A methionine, set on a helix among leucines and charged residues, marked the site on the target, Thioredoxin domain-containing protein 17.

Target sequence: MAQKFEVSGLDEYKEKLESLSSSGKTIIAMFSGGKDPATGQSWCPDCVVAQPVVDKAVSQASEDFIYVYCSVGGRDFWKDKNCVFRTDPSLKLKSVPTLIKVGTPQRLEEAQCANPKLVEMLFED

Starting 72-residue minibinder: QPFWEKIGLKTEAAYPRFLRFAAKLGRRALKSIIETLREYKSGKISLKGTIEAIIILISYYLEQLPHFIKSN

Co-folded model of the target and the binder:
């Protein structure tokens, strides 16, 4: 079963990755719209749909994987074209949800994150 | 011009990494295709659903190869 971490914002994400850099494990990161304080739900419907599919894959993943869930913040923060998640050279996110196999070019975007076969492939060496 | 440069890689060292990436992802896609075919044979999904699922898997695989090249 993969070890799981939850962070919010780019700084926490980068600090978490740095702390895990010596683990020797493969890191899968999910970037998701944050929870709206008024409703308690993610403002991103596609993220809500993808989450059960991703959670199942994480529960079945080997101990060789680490899973990091990262909130990209509120809707307005994300929609800003200069959002740090969109401009960061290592991320360059175009959409949420996005799943990344850290340190590789392999990623899933939007509806791909709700496809169990594609998500399963991400959690394989 | 060497082949690794012709396909757009930035260094010679990236070529063995590209081949490994392509081979590993290809094996994963094939495994998923086989599983999808088993679902069809067991009656879980229709023939049309099977073809659509396989196209998605192949398209994803082919999409990732240029992504590797652009990043390396």
């Amino acid at each position: 079963m993969a070890q799981k971490f939850e962070v919010s914002g780019l700084d926490e994400y980068k600090e978490k990755l740095e702390s895990l850099s010596s683990s020797g494990k493969t890191i899968i990161a999910m970037f998701s719209g944050g929870k709206d304080p008024a409703t308690g739900q993610s403002w991103c419907p596609d993220c809500v749909v993808a989450q059960p599919v991703v959670d199942k894959a994480v529960s079945q993943a080997s101990e060789d994987f680490i899973y990091v869930y990262c909130s990209v913040g509120g809707r307005d923060f994300w929609k800003d074209k200069n959002c740090v998640f969109r401009t960061d050279p290592s991320l360059k996110l175009k959409s949420v949800p996005t799943l990344i196999k850290v340190g590789t070019p392999q990623r899933l975007e939007e509806a791909q994150c709700a496809n169990p076969k594609l998500v399963e492939m991400l959690f394989e060496d | 011009q060497p082949f690794w440069e012709k396909i757009g890689l930035k260094t010679e060292a990236a070529y063995p990494r590209f081949l490994r990436f392509a081979a590993k992802l290809g094996r994963r896609a094939l495994k998923s295709i086989i599983e999808t075919l088993r679902e069809y044979k067991s009656g879980k999904i229709s023939l049309k659903g099977t073809i659509e699922a396989i196209i998605i898997l192949i398209s994803y695989y082919l999409e990732q190869l240029p992504h590797f090249i652009k990043s390396n």

All structures and binding outcomes here were computed, and none was measured. Each design was made from, and compared with, the best one so far, called the parent sequence. Swaps always refer to the binder.

## Design 1: Q64M

Q64, on binder helix 3, had no assignable contacts because the starting design could not be placed reliably. Swapped in, Q64M greatly boosted predicted binding and was kept. M64 rested against target Q106, where a flexible, nonpolar side chain probably helped seat the helix.

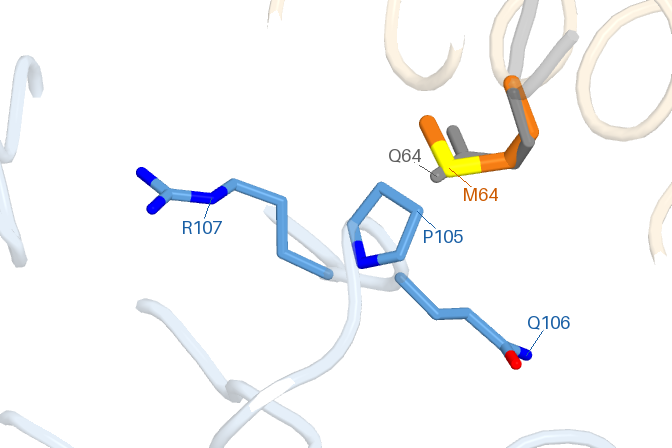
Q64M, with the old side chain gray, the new one orange and target P105, Q106 and R107 blue. The close-ups each come from a single predicted structure, whose polar contacts are dashed; the discussion ignores those that don't recur across predictions.

## Design 2: E35W

Consider E35W, on helix 2, where E35 formed a salt bridge with target K117 and lay near the like-charged E120. It badly hurt predicted binding and was dropped. No dependable binding arrangement emerged, perhaps because a bulky ring had replaced one half of a charge pair.

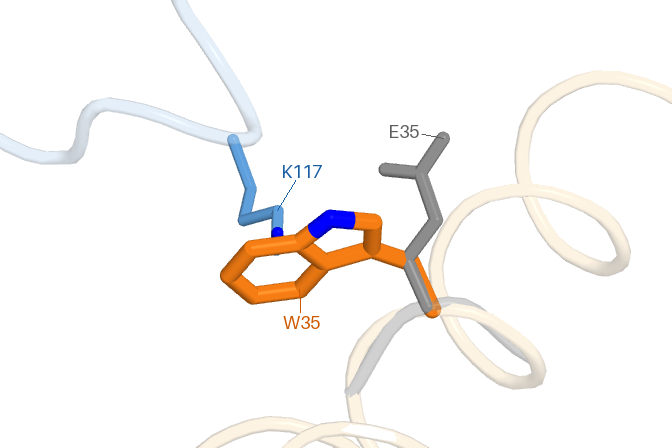
E35W near target K117, with the variant laid onto the earlier pose.

## Design 3: E63R and H67E

On helix 3, E63 hydrogen-bonded to target Q112 near E109, while H67 touched target P105 and hydrogen-bonded to its backbone. In silico, E63R with H67E sharply lowered affinity, so the parent sequence stood. The binder had no clear placement. Losing either hydrogen bond could have been responsible.

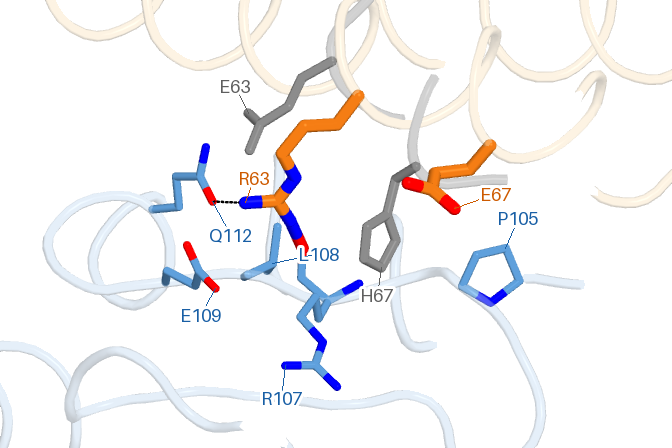
E63R and H67E with target P105, R107, L108, E109 and Q112.

## Design 4: A53E

A53, on helix 3, made no lasting target contact. The modelled grip of the A53E variant tightened greatly, and it became the parent sequence. E53 hydrogen-bonded to target N115, probably adding an anchor that alanine could not supply. Binder R28 also met target M121, and binder S32 and T36 met target K117, although E35 lost its salt bridge.

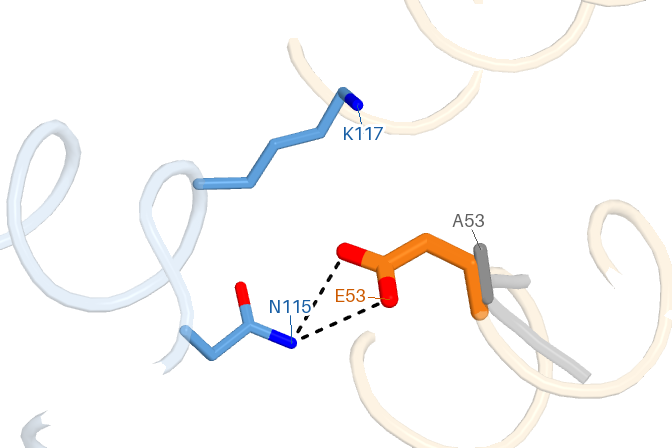
A53E with target N115 and K117.

## Design 5: I56T, M64Y and H67Y

Along helix 3, I56 touched target L118, M64 touched Q106, and H67 met P105 and R107. Predicted binding under I56T, M64Y and H67Y was severely impaired, and all three were discarded. The complex could not be modelled reliably. Lost nonpolar contact or crowding by the tyrosines was plausible, but no swap could be singled out.

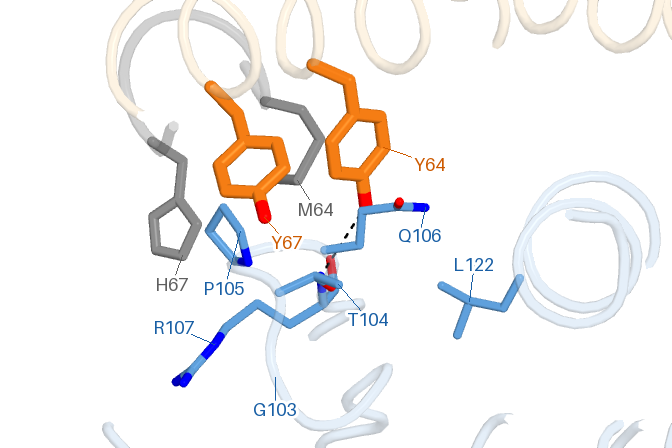
M64Y and H67Y with target G103 through R107 and L122.

## Design 6: H67F

H67 lay against target P105 and R107 and hydrogen-bonded to the P105 backbone. With H67F installed, the design was predicted to be an inferior binder and was set aside. F67 kept both packing contacts but could not form the hydrogen bond, suggesting that this position needed a donor as well as bulk.

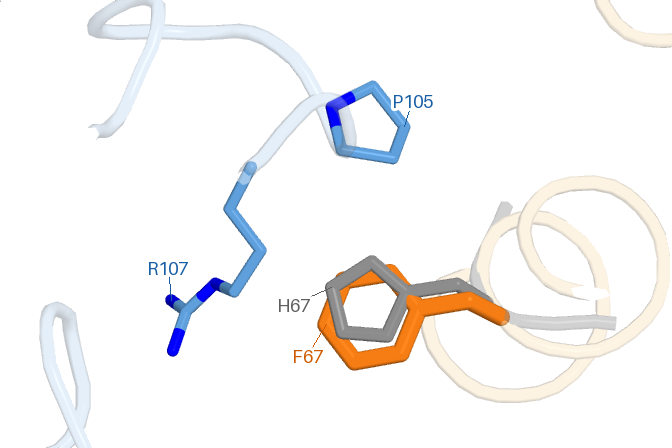
H67F with target P105 and R107.

## Design 7: S32K and H67R

S32, on helix 2, touched target K117, while H67 still held the P105 backbone. Swapped into the parent sequence, S32K and H67R boosted computed binding, and both were carried forward. K32 added contact with target M121 and salt bridges to E120 and E124. R67 preserved the backbone bond despite the nearby positive charge of target R107. Longer reach at either position might have explained the gain.

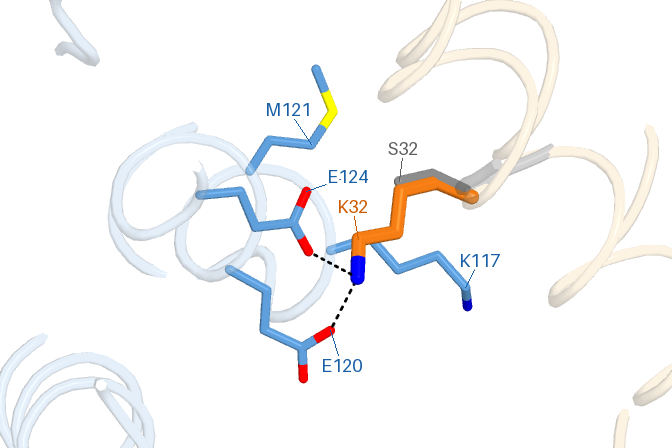
S32K with target K117, E120, M121 and E124.

## Design 8: Y60E

Next came Y60E, on helix 3, where the tyrosine nestled against target L108, L118 and M121 and hydrogen-bonded to the R107 backbone. It hurt predicted binding severely and was rejected. E60 still touched both leucines and bonded to target Q112, which binder E63 released. A charged group probably covered this nonpolar patch poorly, and the backbone bond was gone.

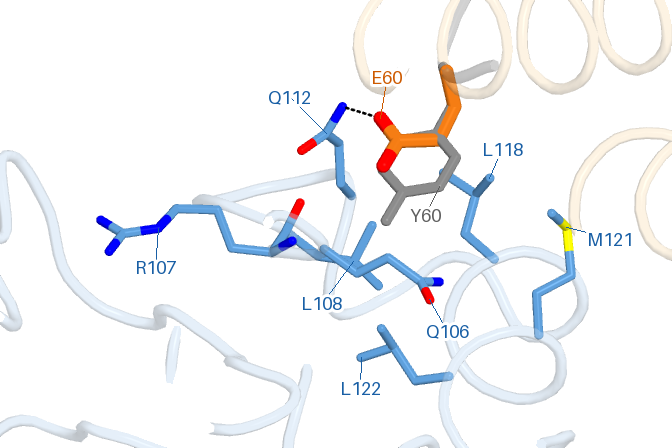
Y60E with target R107, L108, Q112, L118 and M121.

## Design 9: L25G

L25, on helix 2, leaned on target M121. In silico, L25G left affinity about the same and was not adopted. G25 made no persistent contact, binder K24 and R28 lost contacts at the target's acidic tail, and R67 exchanged packing against target P105 for a bond to the R107 backbone. The leucine appeared dispensable.

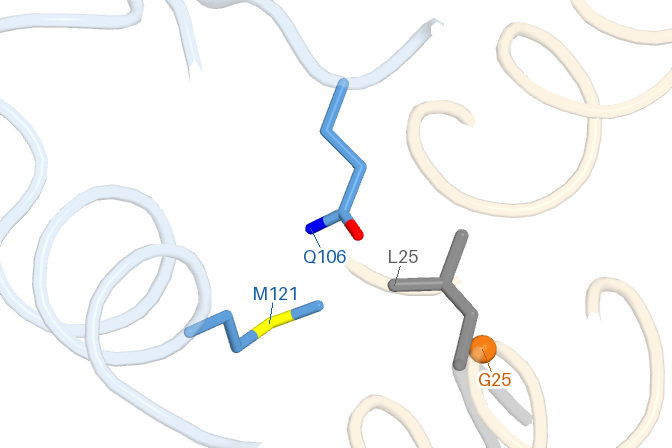
L25G with target Q106 and M121.

## Design 10: I56W and E63H

I56 sat against target L118, and E63 bonded to target Q112. The predicted grip of the variant carrying I56W and E63H loosened greatly, and neither swap was kept. W56 reached target L108, L118, M121, L122 and the R107 backbone, while H63 met P105. The binder shifted, pulling its F21 and K24 away from their partners. Either tryptophan's bulk or the lost Q112 bond may have displaced it.

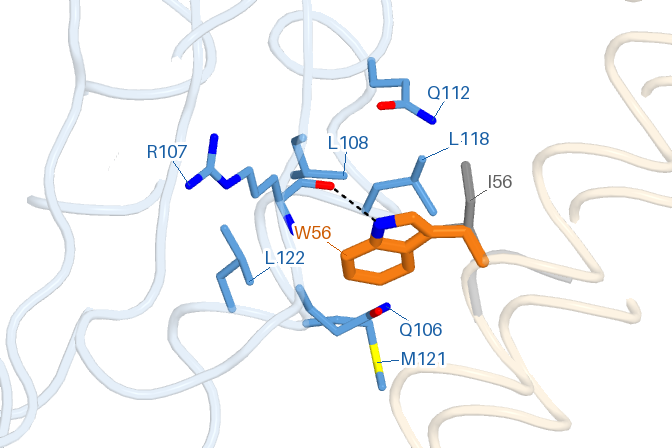
I56W with target R107, L108, L118, M121 and L122, the old binder laid onto the new pose.

## Design 11: R67V

R67 touched target P105 and R107 and bonded to the P105 backbone. Computed binding under R67V was heavily impaired, so arginine stayed. V67 touched only target T104, and the binder moved, losing contacts at F21 and K24. Like phenylalanine, valine lacked a side-chain donor, and its shortness probably compounded the loss.

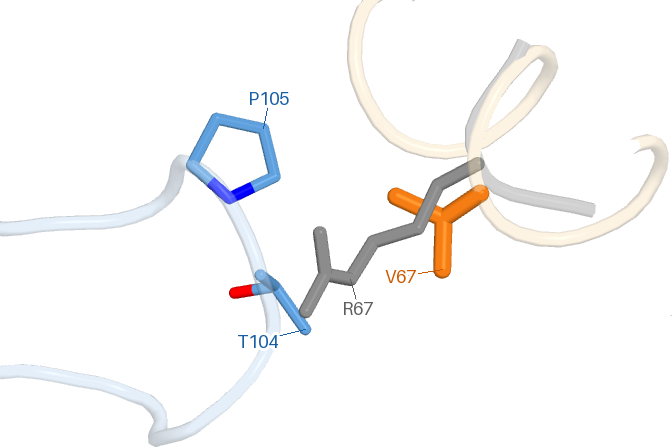
R67V with target T104 and P105, the old binder laid onto the new pose.

## Design 12: E53S

E53 bonded to target N115 and lay along K117. With E53S installed, the design was expected to be a far inferior binder and was dropped. S53 merely grazed target N115 and L118, and the binder again slid out of its F21 and K24 contacts. Serine, though polar, was probably too short to hold N115.

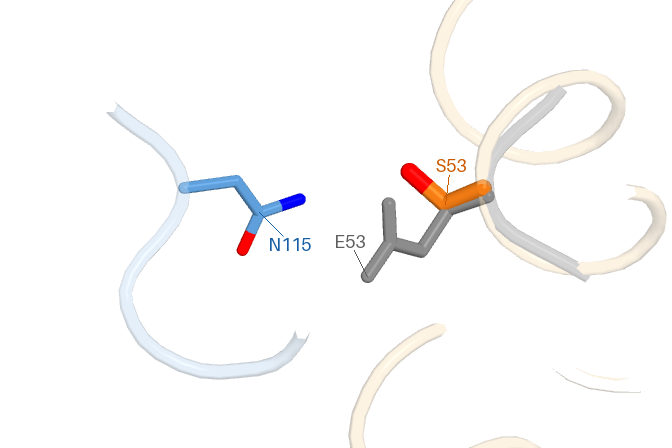
E53S with target N115, the old binder laid onto the new pose.

## Design 13: E39D

E39, on helix 2, formed a salt bridge with target K117. Swapped into the parent sequence, E39D impaired predicted binding and was not retained. D39 kept the bridge, but the binder repositioned, gaining contacts with target K117 and Q112 while losing some with P105, Q106 and D125. Holding the bridge with one less carbon may have forced the move.

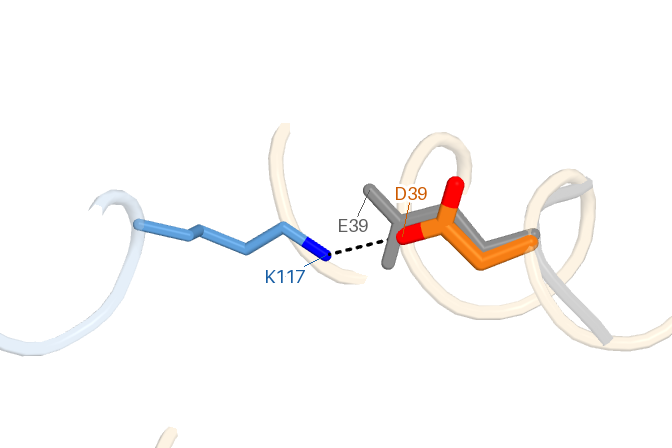
E39D with target K117, the old binder laid onto the new pose.

## Design 14: K32E, E35H and S71L

Take K32E, E35H and S71L together. K32 bridged to target E120 and E124, E35 sat near E120, and S71, on helix 3, brushed target P105. The trio hardly changed predicted binding, and the parent sequence stood. E32 still touched target K117 and M121 but faced like charges, H35 grazed K117, and L71 settled against P105. Either the K32 bridges mattered little or the other swaps offset their loss.

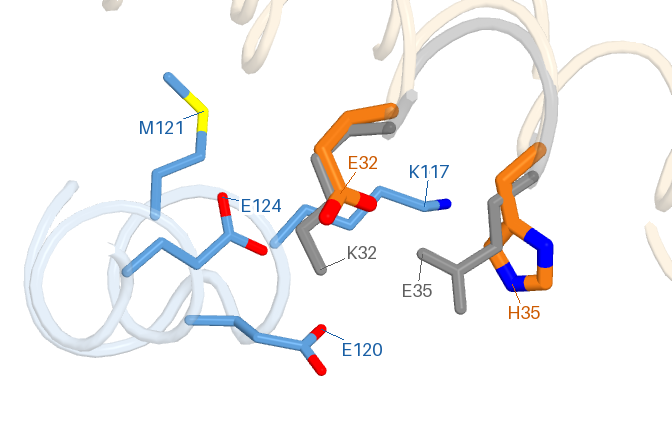
K32E and E35H with target K117, E120, M121 and E124.

## Design 15: F21W, R28I and E53Q

On helix 2, F21 touched target P105 and Q106, while R28 met target M121, E124 and D125 near the like-charged K101. E53 bonded to target N115. In silico, F21W, R28I and E53Q together raised affinity and were kept. W21 touched P105, I28 touched M121 and E124, and Q53 held N115 without a charge. Binder K24 and K31 gained salt bridges to the acidic tail. Relief of repulsion from K101 may have helped, but no swap was tested alone.

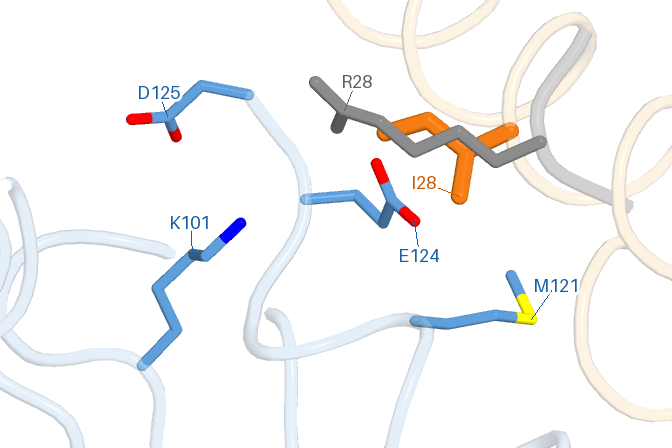
R28I with target K101, M121, E124 and D125.

## Design 16: K31H

K31, on helix 2, formed a salt bridge with target E124. The modelled grip of the K31H variant neither tightened nor loosened appreciably, and lysine stayed. H31 had no stable partner, and binder K24 lost its bridge to target D125, suggesting that these charge pairs contributed little.

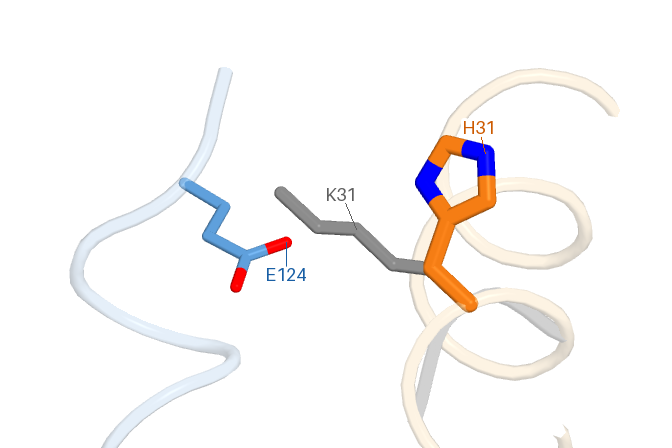
K31H with target E124.

## The resulting binder

Design 15 was the best overall, with a confidently modelled interface and far better predicted binding than the start. It carried F21W, R28I, S32K, A53Q, Q64M and H67R.

Final sequence: QPFWEKIGLKTEAAYPRFLRWAAKLGRIALKKIIETLREYKSGKISLKGTIEQIIILISYYLEMLPRFIKSN

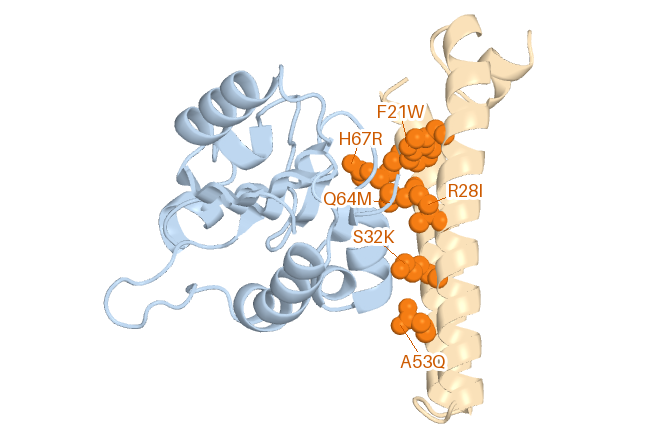
The final complex, with the target pale blue, the binder pale orange and side chains that differ from the start as orange spheres.

The predictions favored a nonpolar center held between hydrogen bonds. On binder helix 3, that meant tyrosine at 60 over target L108, L118 and M121, methionine at 64 against Q106, a long polar side chain at 53 reaching N115, and a donor such as arginine or histidine at 67 for the P105 backbone. I56 and E63 seemed worth keeping, though they were changed only alongside other residues. On helix 2, the predictions favored glutamates at 35 and 39 near target K117, while positions 25 and 31 tolerated the swaps tried. They disfavored an acid at 60, tryptophan at 35, shorter side chains at 39 or 53, and loss of the donor at 67.